Reading a Nanobody Interface on Glutaredoxin, One Edit at a Time

The target is glutaredoxin, one of a family of small proteins that use glutathione in redox chemistry. The chain shown here may be a single domain of it.

Target sequence: MSFLRTASKTDIKSNDVVLFMKGTPDAPMCGFSRATVQIMQVQGVDFDTKVNAYNVLEDPELRESIKEYSEWPTIPQVYIKGEFIGGCDILLNMHQSGDLEDLLVKNEIIPPEAEEEK

The binder is a nanobody, a single antibody domain that reaches its target mainly through three loops, CDR1, CDR2 and CDR3. Its residues are numbered sequentially along the chain shown, not by an antibody scheme.

Starting binder sequence: QVQLQESGGGLVQAGGSLRLSCAASGNTSSIKYMGWYRQAPGKEREFVAGIIGGLLLYADSVKGRFTISRDNAKNTVYLQMNSLKPEDTAVYYCAAEPYYRDDPYWGQGTQVTVSS

Co-folded model of the target and the binder:
């Protein structure tokens, strides 16, 4: 049985993107969290409407229990449509391969390919 | 254990340039993120620039003026600072974040002073 509180499990399962990070999307407090936010922003994810972000520095019990829940030892951690995707390095690899864009479009988190301006 | 050594700070006139270096030593093979932060007197430490893989990160206040780069073979990150302004005056800190550790390693900092 996971030590992760029920409210957090519910949020993971019921929201488009859930991000557990150090700091906030407006003020990330480590390089991995900052990179994760920027990757999602470059992909066109609307943080106001699509992302529920949790600052684990304000919640030490959450910080440790989310690592146990995901079996992933570091922060940040990204969930999309209830599925654990990974941390910063996995998202970066997916961003570089195009797999992240495909996943976000498939889950209707971003629209299909934006029109180029030039 | 990772040790970080900054260099390249100094006094420069407004409009001038400086290049900061940060060499990492110790268990460096696991370092994925390296970055630069700065702290002016009476202010909180703020992000300046970072690099992870091929991804470059910049604070809005330095975009177009500062360039971060990394030599993975030397485990060294560089910050090229152009068009310097007095408001860039600060102690500049290097940070490194390995994948196995939850908290960053920090250097001791290097002073950059930009005079009018």
């Amino acid at each position: 049985m996971s030590f992760l509180r029920t409210a957090s499990k519910t949020d993971i399962k019921s929201n488009d993107v859930v991000l557990f990070m150090k700091g906030t999307p407006d003020a990330p407090m480590c390089g991995f969290s900052r990179a994760t936010v920027q990757i999602m922003q470059v992909q066109g994810v609307d943080f106001d409407t699509k992302v529920n972000a949790y600052n684990v520095l304000e919640d030490p019990e959450l910080r440790e229990s989310i690592k146990e829940y995901s079996e992933w030892p570091t922060i940040p951690q990204v969930y999309i449509k209830g599925e654990f995707i990974g941390g910063c390095d996995i998202l970066l690899n997916m961003h570089q391969s195009g797999d992240l864009e495909d996943l976000l479009v498939k889950n209707e988190i971003i629209p299909p390919e934006a029109e180029e301006e030039k | 254990q990772v040790q970080l050594q900054e260099s390249g700070g100094g006094l420069v006139q407004a409009g001038g340039s400086l290049r900061l270096s940060c060499a990492a030593s110790g268990n460096t093979s696991s370092i994925k993120y390296m970055g630069w932060y700065r702290q002016a007197p009476g202010k909180e430490r703020e992000f300046v620039a970072g690099i992870i893989g091929g991804l470059l990160l910049y604070a809005d206040s330095v975009k177009g003026r500062f360039t971060i780069s990394r030599d993975n073979a030397k485990n060294t990150v560089y910050l090229q600072m152009n068009s310097l302004k007095p408001e860039d005056t600060a102690v500049y800190y290097c940070a490194a974040e390995p994948y196995y550790r939850d908290d960053p390693y920090w250097g001791q900092g290097t002073q950059v002073t930009v005079s009018s």

The site on glutaredoxin is mixed in character. One part is largely nonpolar, with F32, A35, I39 and L92 on helices. Another is basic, with K22, R63 and K67, although the acidic E64 sits among them. A further acid, D89, lies on a helix near F32, and the loop W72, P73, T74 and I75 completes the surface. Everything below, structures and outcomes alike, is computed; nothing has been measured in a laboratory.

Each mutant is compared with the running best, which at first is the starting binder. An edit is carried forward only when its mutant replaces the running best.

Trial 1. The edit is Y33R, in CDR1. In the running best, the binder's Y33 rests against the target's G31 and F32. Upon Y33R, the complex with the target is predicted to form much less readily, so Y33 stays. The model finds no trustworthy placement for R33, so there are no new contacts to read. A likely reason is that arginine brings a charge, and no aromatic ring, to a spot made of glycine and phenylalanine.

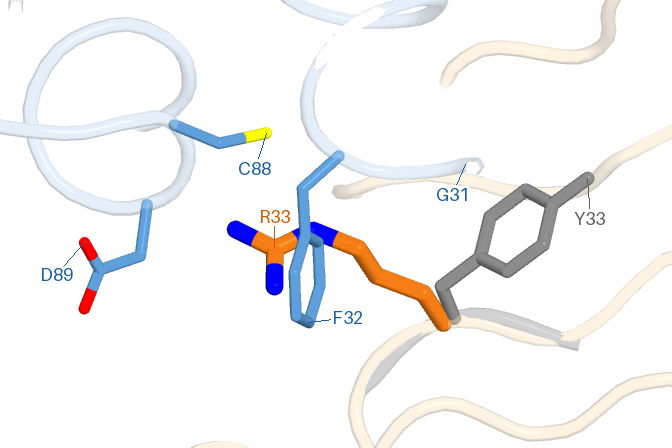
Close-up of Y33R laid onto the earlier design's pose, with the old side chain in gray, the new one in orange and target residues, including G31, F32, C88 and D89, in blue. Only one of the repeated predictions is pictured each time, with dashes for its possible hydrogen bonds; a bond that most other predictions lack is treated as absent in the text.

Trial 2. The edit is Y33D, at the same CDR1 position, where the tyrosine covers the target's G31 and F32. Should Y33D be made, recognition of the target is predicted to deteriorate badly. The running best is unchanged. Again the pose is too uncertain to assign contacts to D33. Aspartate is short as well as charged, so it probably cannot replace the tyrosine's broad nonpolar contact.

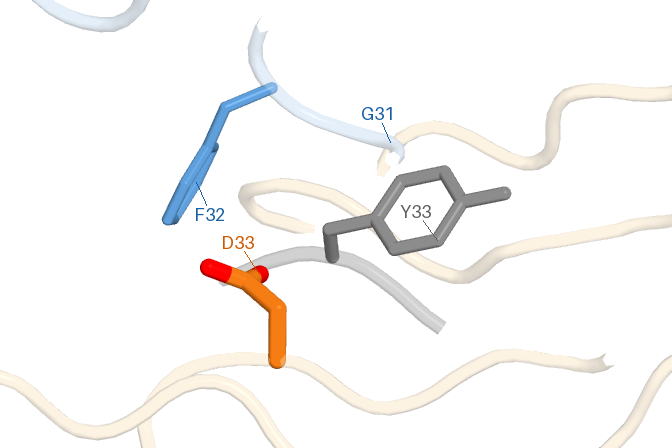
Close-up of Y33D, with the target's G31 and F32.

Trial 3. The edit is Y33E, which also replaces the tyrosine that touches G31 and F32. Against the target, the Y33E form is predicted to perform worse than the running best, and it is set aside. Here the pose can be read: E33 still lies against F32 but no longer against G31. Nearby, binder residues Y37 and F47 pick up contacts with G31, while CDR2 loses several, including the backbone hydrogen bond from L56 to Q38. The charged glutamate is probably a poor partner for F32, and the gains around it do not make up the difference.

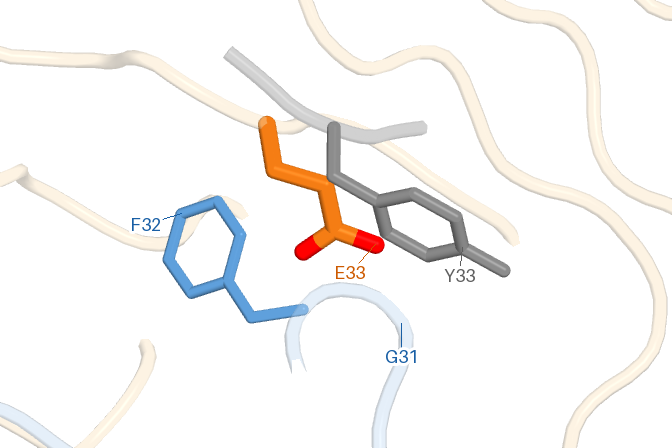
Close-up of Y33E, with the target's G31 and F32.

Trial 4. The edit is K32L, next door in CDR1. The binder's K32 lies along the target's F32. Bottom line on K32L: improved binding, as predicted, and the edit is carried forward. L32 keeps the contact with F32 and adds one with D89. Elsewhere, the side chain of the binder's D102 gains a hydrogen bond to the backbone of I75. The likely reason is that an uncharged, nonpolar leucine suits the face of a phenylalanine better than lysine does.

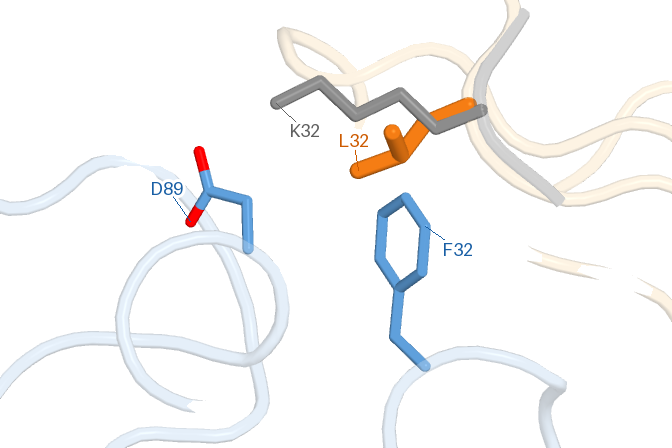
Close-up of K32L, with the target's F32 and D89.

Trial 5. The edit is Y33W, made on the running best that now holds L32. Y33 still sits on G31 and F32. With Y33W, the binder may well bind the target less avidly, according to the prediction, so the tyrosine remains. W33 keeps both contacts, yet the hydrogen bond from D102 to the backbone of I75 disappears. Tryptophan is aromatic but bulkier, and the extra size may disturb the fit.

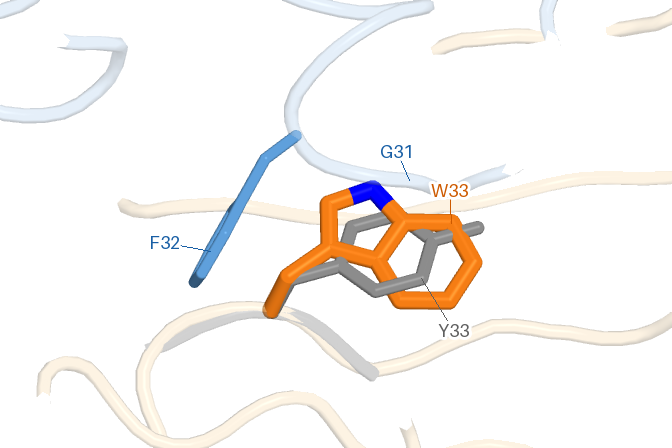
Close-up of Y33W, with the target's G31 and F32.

Trial 6. The edit is Y33H, replacing the same tyrosine over G31 and F32 with a smaller, more polar ring. Upon Y33H, the complex is predicted to form much less readily, and the running best stands. The model cannot place H33 with confidence. Histidine's ring is probably too small and too polar to do the tyrosine's work here.

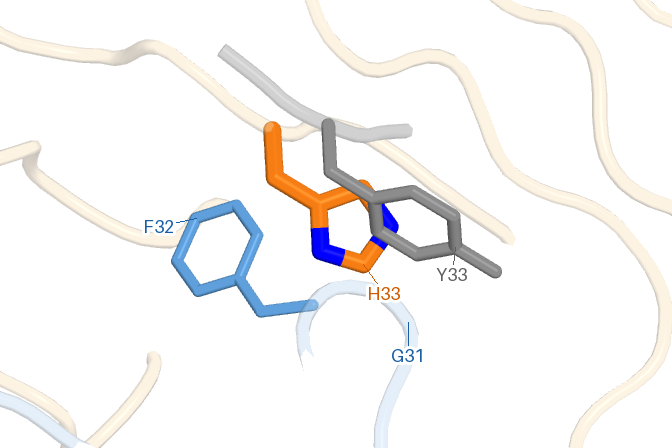
Close-up of Y33H, with the target's G31 and F32.

Trial 7. The edit is P98V, in CDR3. The binder's P98 sits at the margin of the interface, with only a glancing approach to the target's F32. Should P98V be made, recognition of the target is predicted to improve, and V98 joins L32 in the running best. The new valine makes the same glancing approach to F32 and nothing more. The contacts therefore do not explain the gain. Proline is the more rigid residue, so a change in the loop itself is possible, but nothing here shows it.

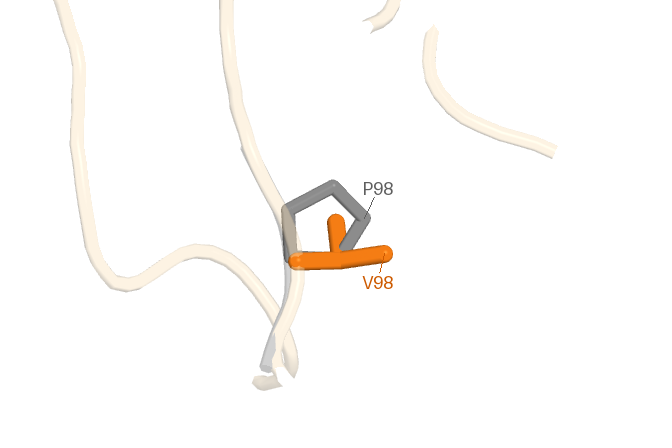
Close-up of P98V, where no target residue is close enough to be drawn.

Trial 8. The edit is D103E, also in CDR3. The binder's D103 forms a salt bridge with the target's R63. Against the target, the D103E form is predicted to perform on a par with the running best, so D103 is kept. E103 forms the same salt bridge. The two acids carry the same charge and differ by a little length, which this spot seems to tolerate.

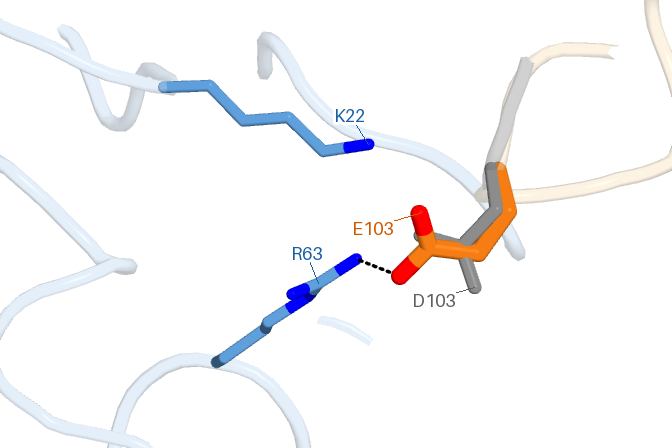
Close-up of D103E, with the target's K22 and R63.

Trial 9. The edit is Y33T, back in CDR1, where Y33 covers G31 and F32. Bottom line on Y33T: much poorer binding is predicted, and the running best does not change. No dependable pose emerges for T33. Threonine is small and has no ring, so it probably leaves much of the F32 surface uncovered.

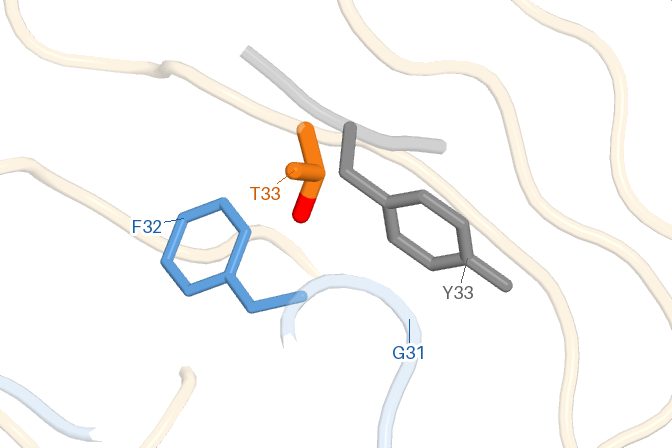
Close-up of Y33T, with the target's G31 and F32.

Trial 10. The edit is D102S, in CDR3. The binder's D102 is heavily engaged: its side chain forms salt bridges with K22, R63 and K67 and a hydrogen bond to the backbone of I75, while its own backbone bonds to K22. Its one evident drawback is lying close to E64, which has the same charge. With D102S, the binder may well bind the target far less avidly, the model predicts, and D102 is retained. S102 keeps only the backbone hydrogen bond to K22, and neighboring D103 loses its salt bridge with R63. Serine has no charge to offer this basic patch, which likely accounts for the loss.

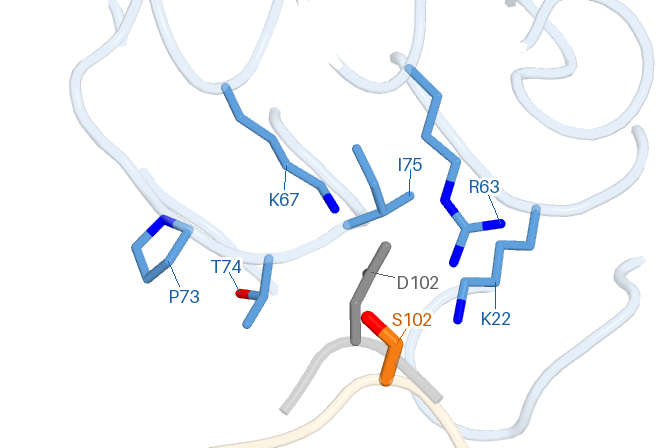
Close-up of D102S, with target residues including K22, R63, K67 and I75.

Trial 11. The edit is L57V, at the end of CDR2. The binder's L57 nestles against the target's R34, A35 and Q38. Upon L57V, the complex is predicted to form much less readily, so the leucine stays. V57 still meets R34 and Q38 but loses A35. Valine is the smaller side chain, and it probably falls short of filling this nonpolar contact.

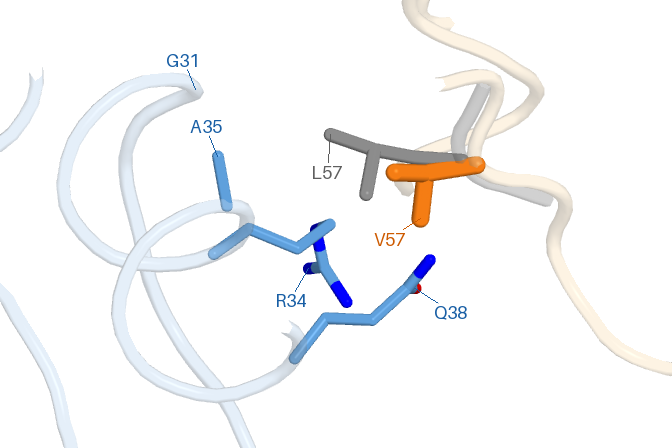
Close-up of L57V, with the target's G31, R34, A35 and Q38.

Trial 12. The edit is G54S, in CDR2. The binder's G54 comes just within reach of the target's Q96. Should G54S be made, recognition of the target is predicted to continue unaltered, and glycine is kept. S54 does form a hydrogen bond to Q96. One added polar contact at the rim may be worth little, since both groups could bond to water instead.

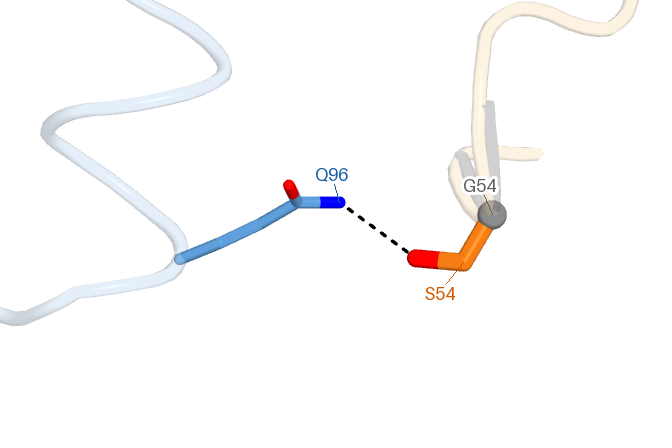
Close-up of G54S, with the target's Q96.

Trial 13. The edit is D102Q, at the CDR3 aspartate that bridges K22, R63 and K67 and bonds to the backbone of I75. Against the target, the D102Q form is predicted to perform far worse than the running best, which stands. Q102 keeps the backbone hydrogen bond to K22 and newly touches T74, but the salt bridges are gone, as is the one from D103 to R63. Glutamine is polar and longer, yet uncharged, so the missing negative charge is the likely problem.

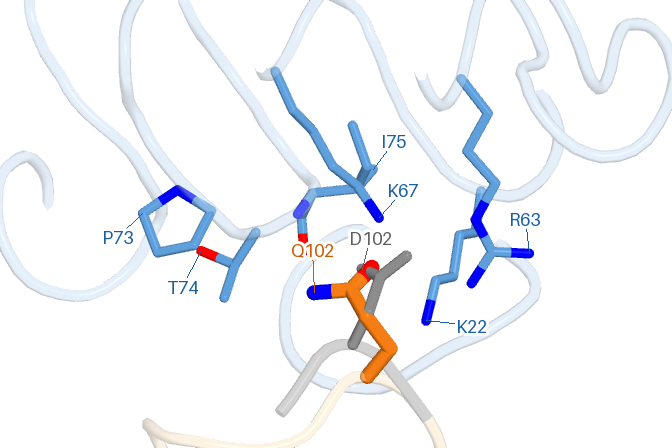
Close-up of D102Q, with target residues including K22, R63, K67 and T74.

Trial 14. The edit is Y33H once more, this time in a running best that holds V98 as well as L32. Y33 still lies on G31 and F32. Bottom line on Y33H: much poorer binding, by prediction, and the tyrosine is kept. As before, H33 has no reliable position. The altered background does not rescue histidine, which fits the idea that its ring is too small and polar here.

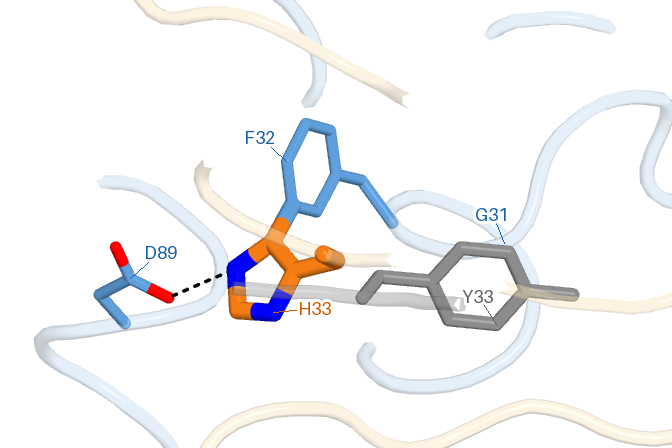
Close-up of Y33H in the later background, with the target's G31, F32 and D89.

Trial 15. The edit is Y100F, in CDR3. The binder's Y100 has only a marginal approach to the target's T74. With Y100F, the binder may well bind the target just as before, the model suggests, so Y100 remains. F100 settles against P73. Phenylalanine is tyrosine without its hydroxyl, so that group seems to matter little here.

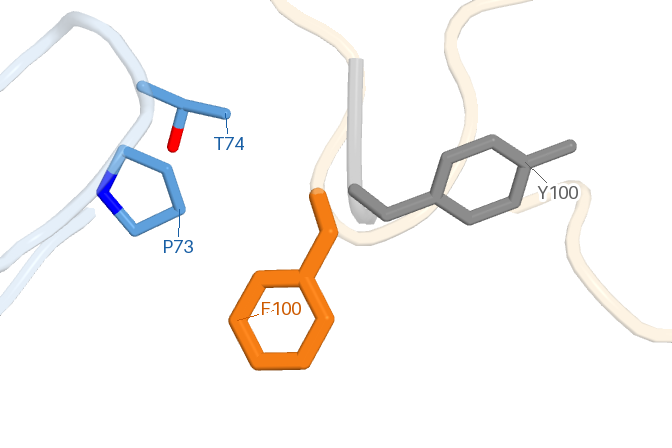
Close-up of Y100F, with the target's P73 and T74.

Trial 16. The edit is Y99R, in the same loop. The binder's Y99 lies at the fringe, just approaching the target's F32 and T74. Upon Y99R, the complex is predicted to form more readily, and R99 is carried forward with L32 and V98. R99 forms a salt bridge with D89, while Y100 now meets P73 and D102 meets T74. The pairing of opposite charges is the likeliest reason.

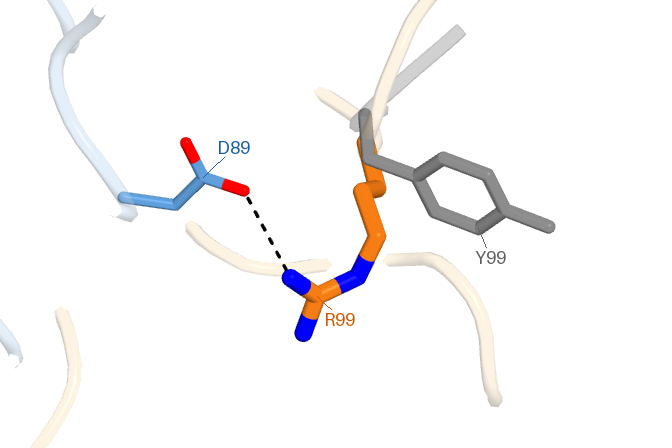
Close-up of Y99R, with the target's D89.

Trial 17. The edit is L32Y, at the CDR1 leucine that touches F32 and D89. Should L32Y be made, recognition of the target is predicted to deteriorate badly, so L32 stays. Y32 keeps both contacts and adds L92, so the contacts do not explain the loss. The larger, more polar tyrosine may simply fit less well.

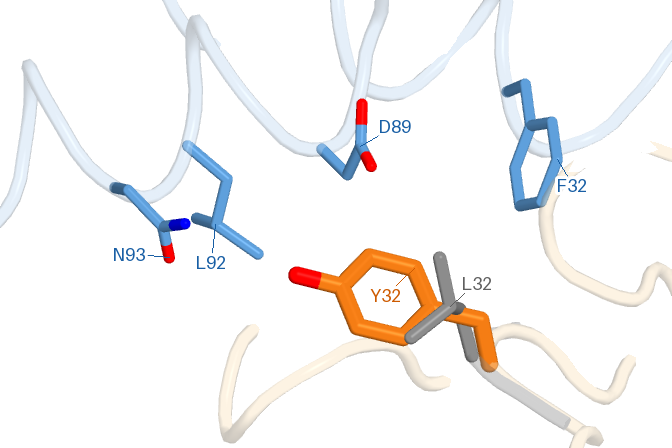
Close-up of L32Y, with the target's F32, D89, L92 and N93.

The overall best is therefore the starting binder with K32L/P98V/Y99R, predicted to bind far better than the start.

Final binder sequence: QVQLQESGGGLVQAGGSLRLSCAASGNTSSILYMGWYRQAPGKEREFVAGIIGGLLLYADSVKGRFTISRDNAKNTVYLQMNSLKPEDTAVYYCAAEVRYRDDPYWGQGTQVTVSS

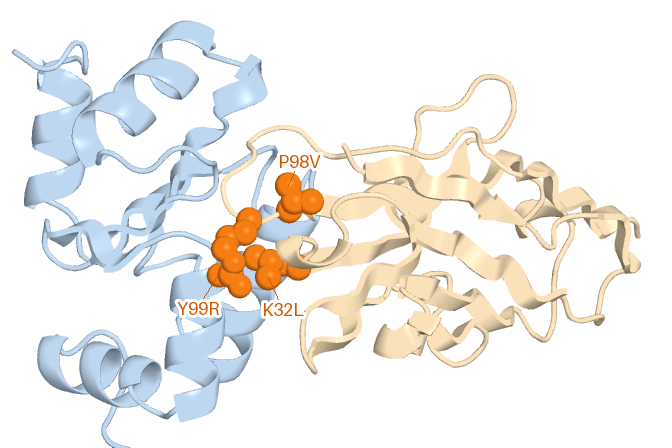
The whole final complex, with the target in pale blue, the binder in pale orange and the side chains that differ from the start shown as orange spheres.

What does this target want from a binder? Over G31 and F32, the predictions favor tyrosine at position 33. Charged, small and polar replacements all fare worse, and so does the larger tryptophan. Beside it, position 32 favors leucine over both lysine and tyrosine, so a compact nonpolar side chain looks best. Against R34, A35 and Q38, position 57 favors leucine, and trimming it to valine is costly.

The basic patch of K22, R63 and K67 calls for negative charge. Aspartate at 102 appears central, and neither serine nor glutamine replaces it. At 103, aspartate and glutamate serve equally well. The acidic D89 asks for the opposite, and arginine at 99 supplies it.

Some positions are more forgiving: 54 accepts glycine or serine, and 100 accepts tyrosine or phenylalanine. Valine at 98 is favored over proline for reasons the contacts leave open. Other residues, such as E97, L55 and L56, also touch the target in the final model, but no edit tests them. The predictions advise against putting charge over F32, removing it opposite the basic patch, or judging a mutant by its number of contacts alone.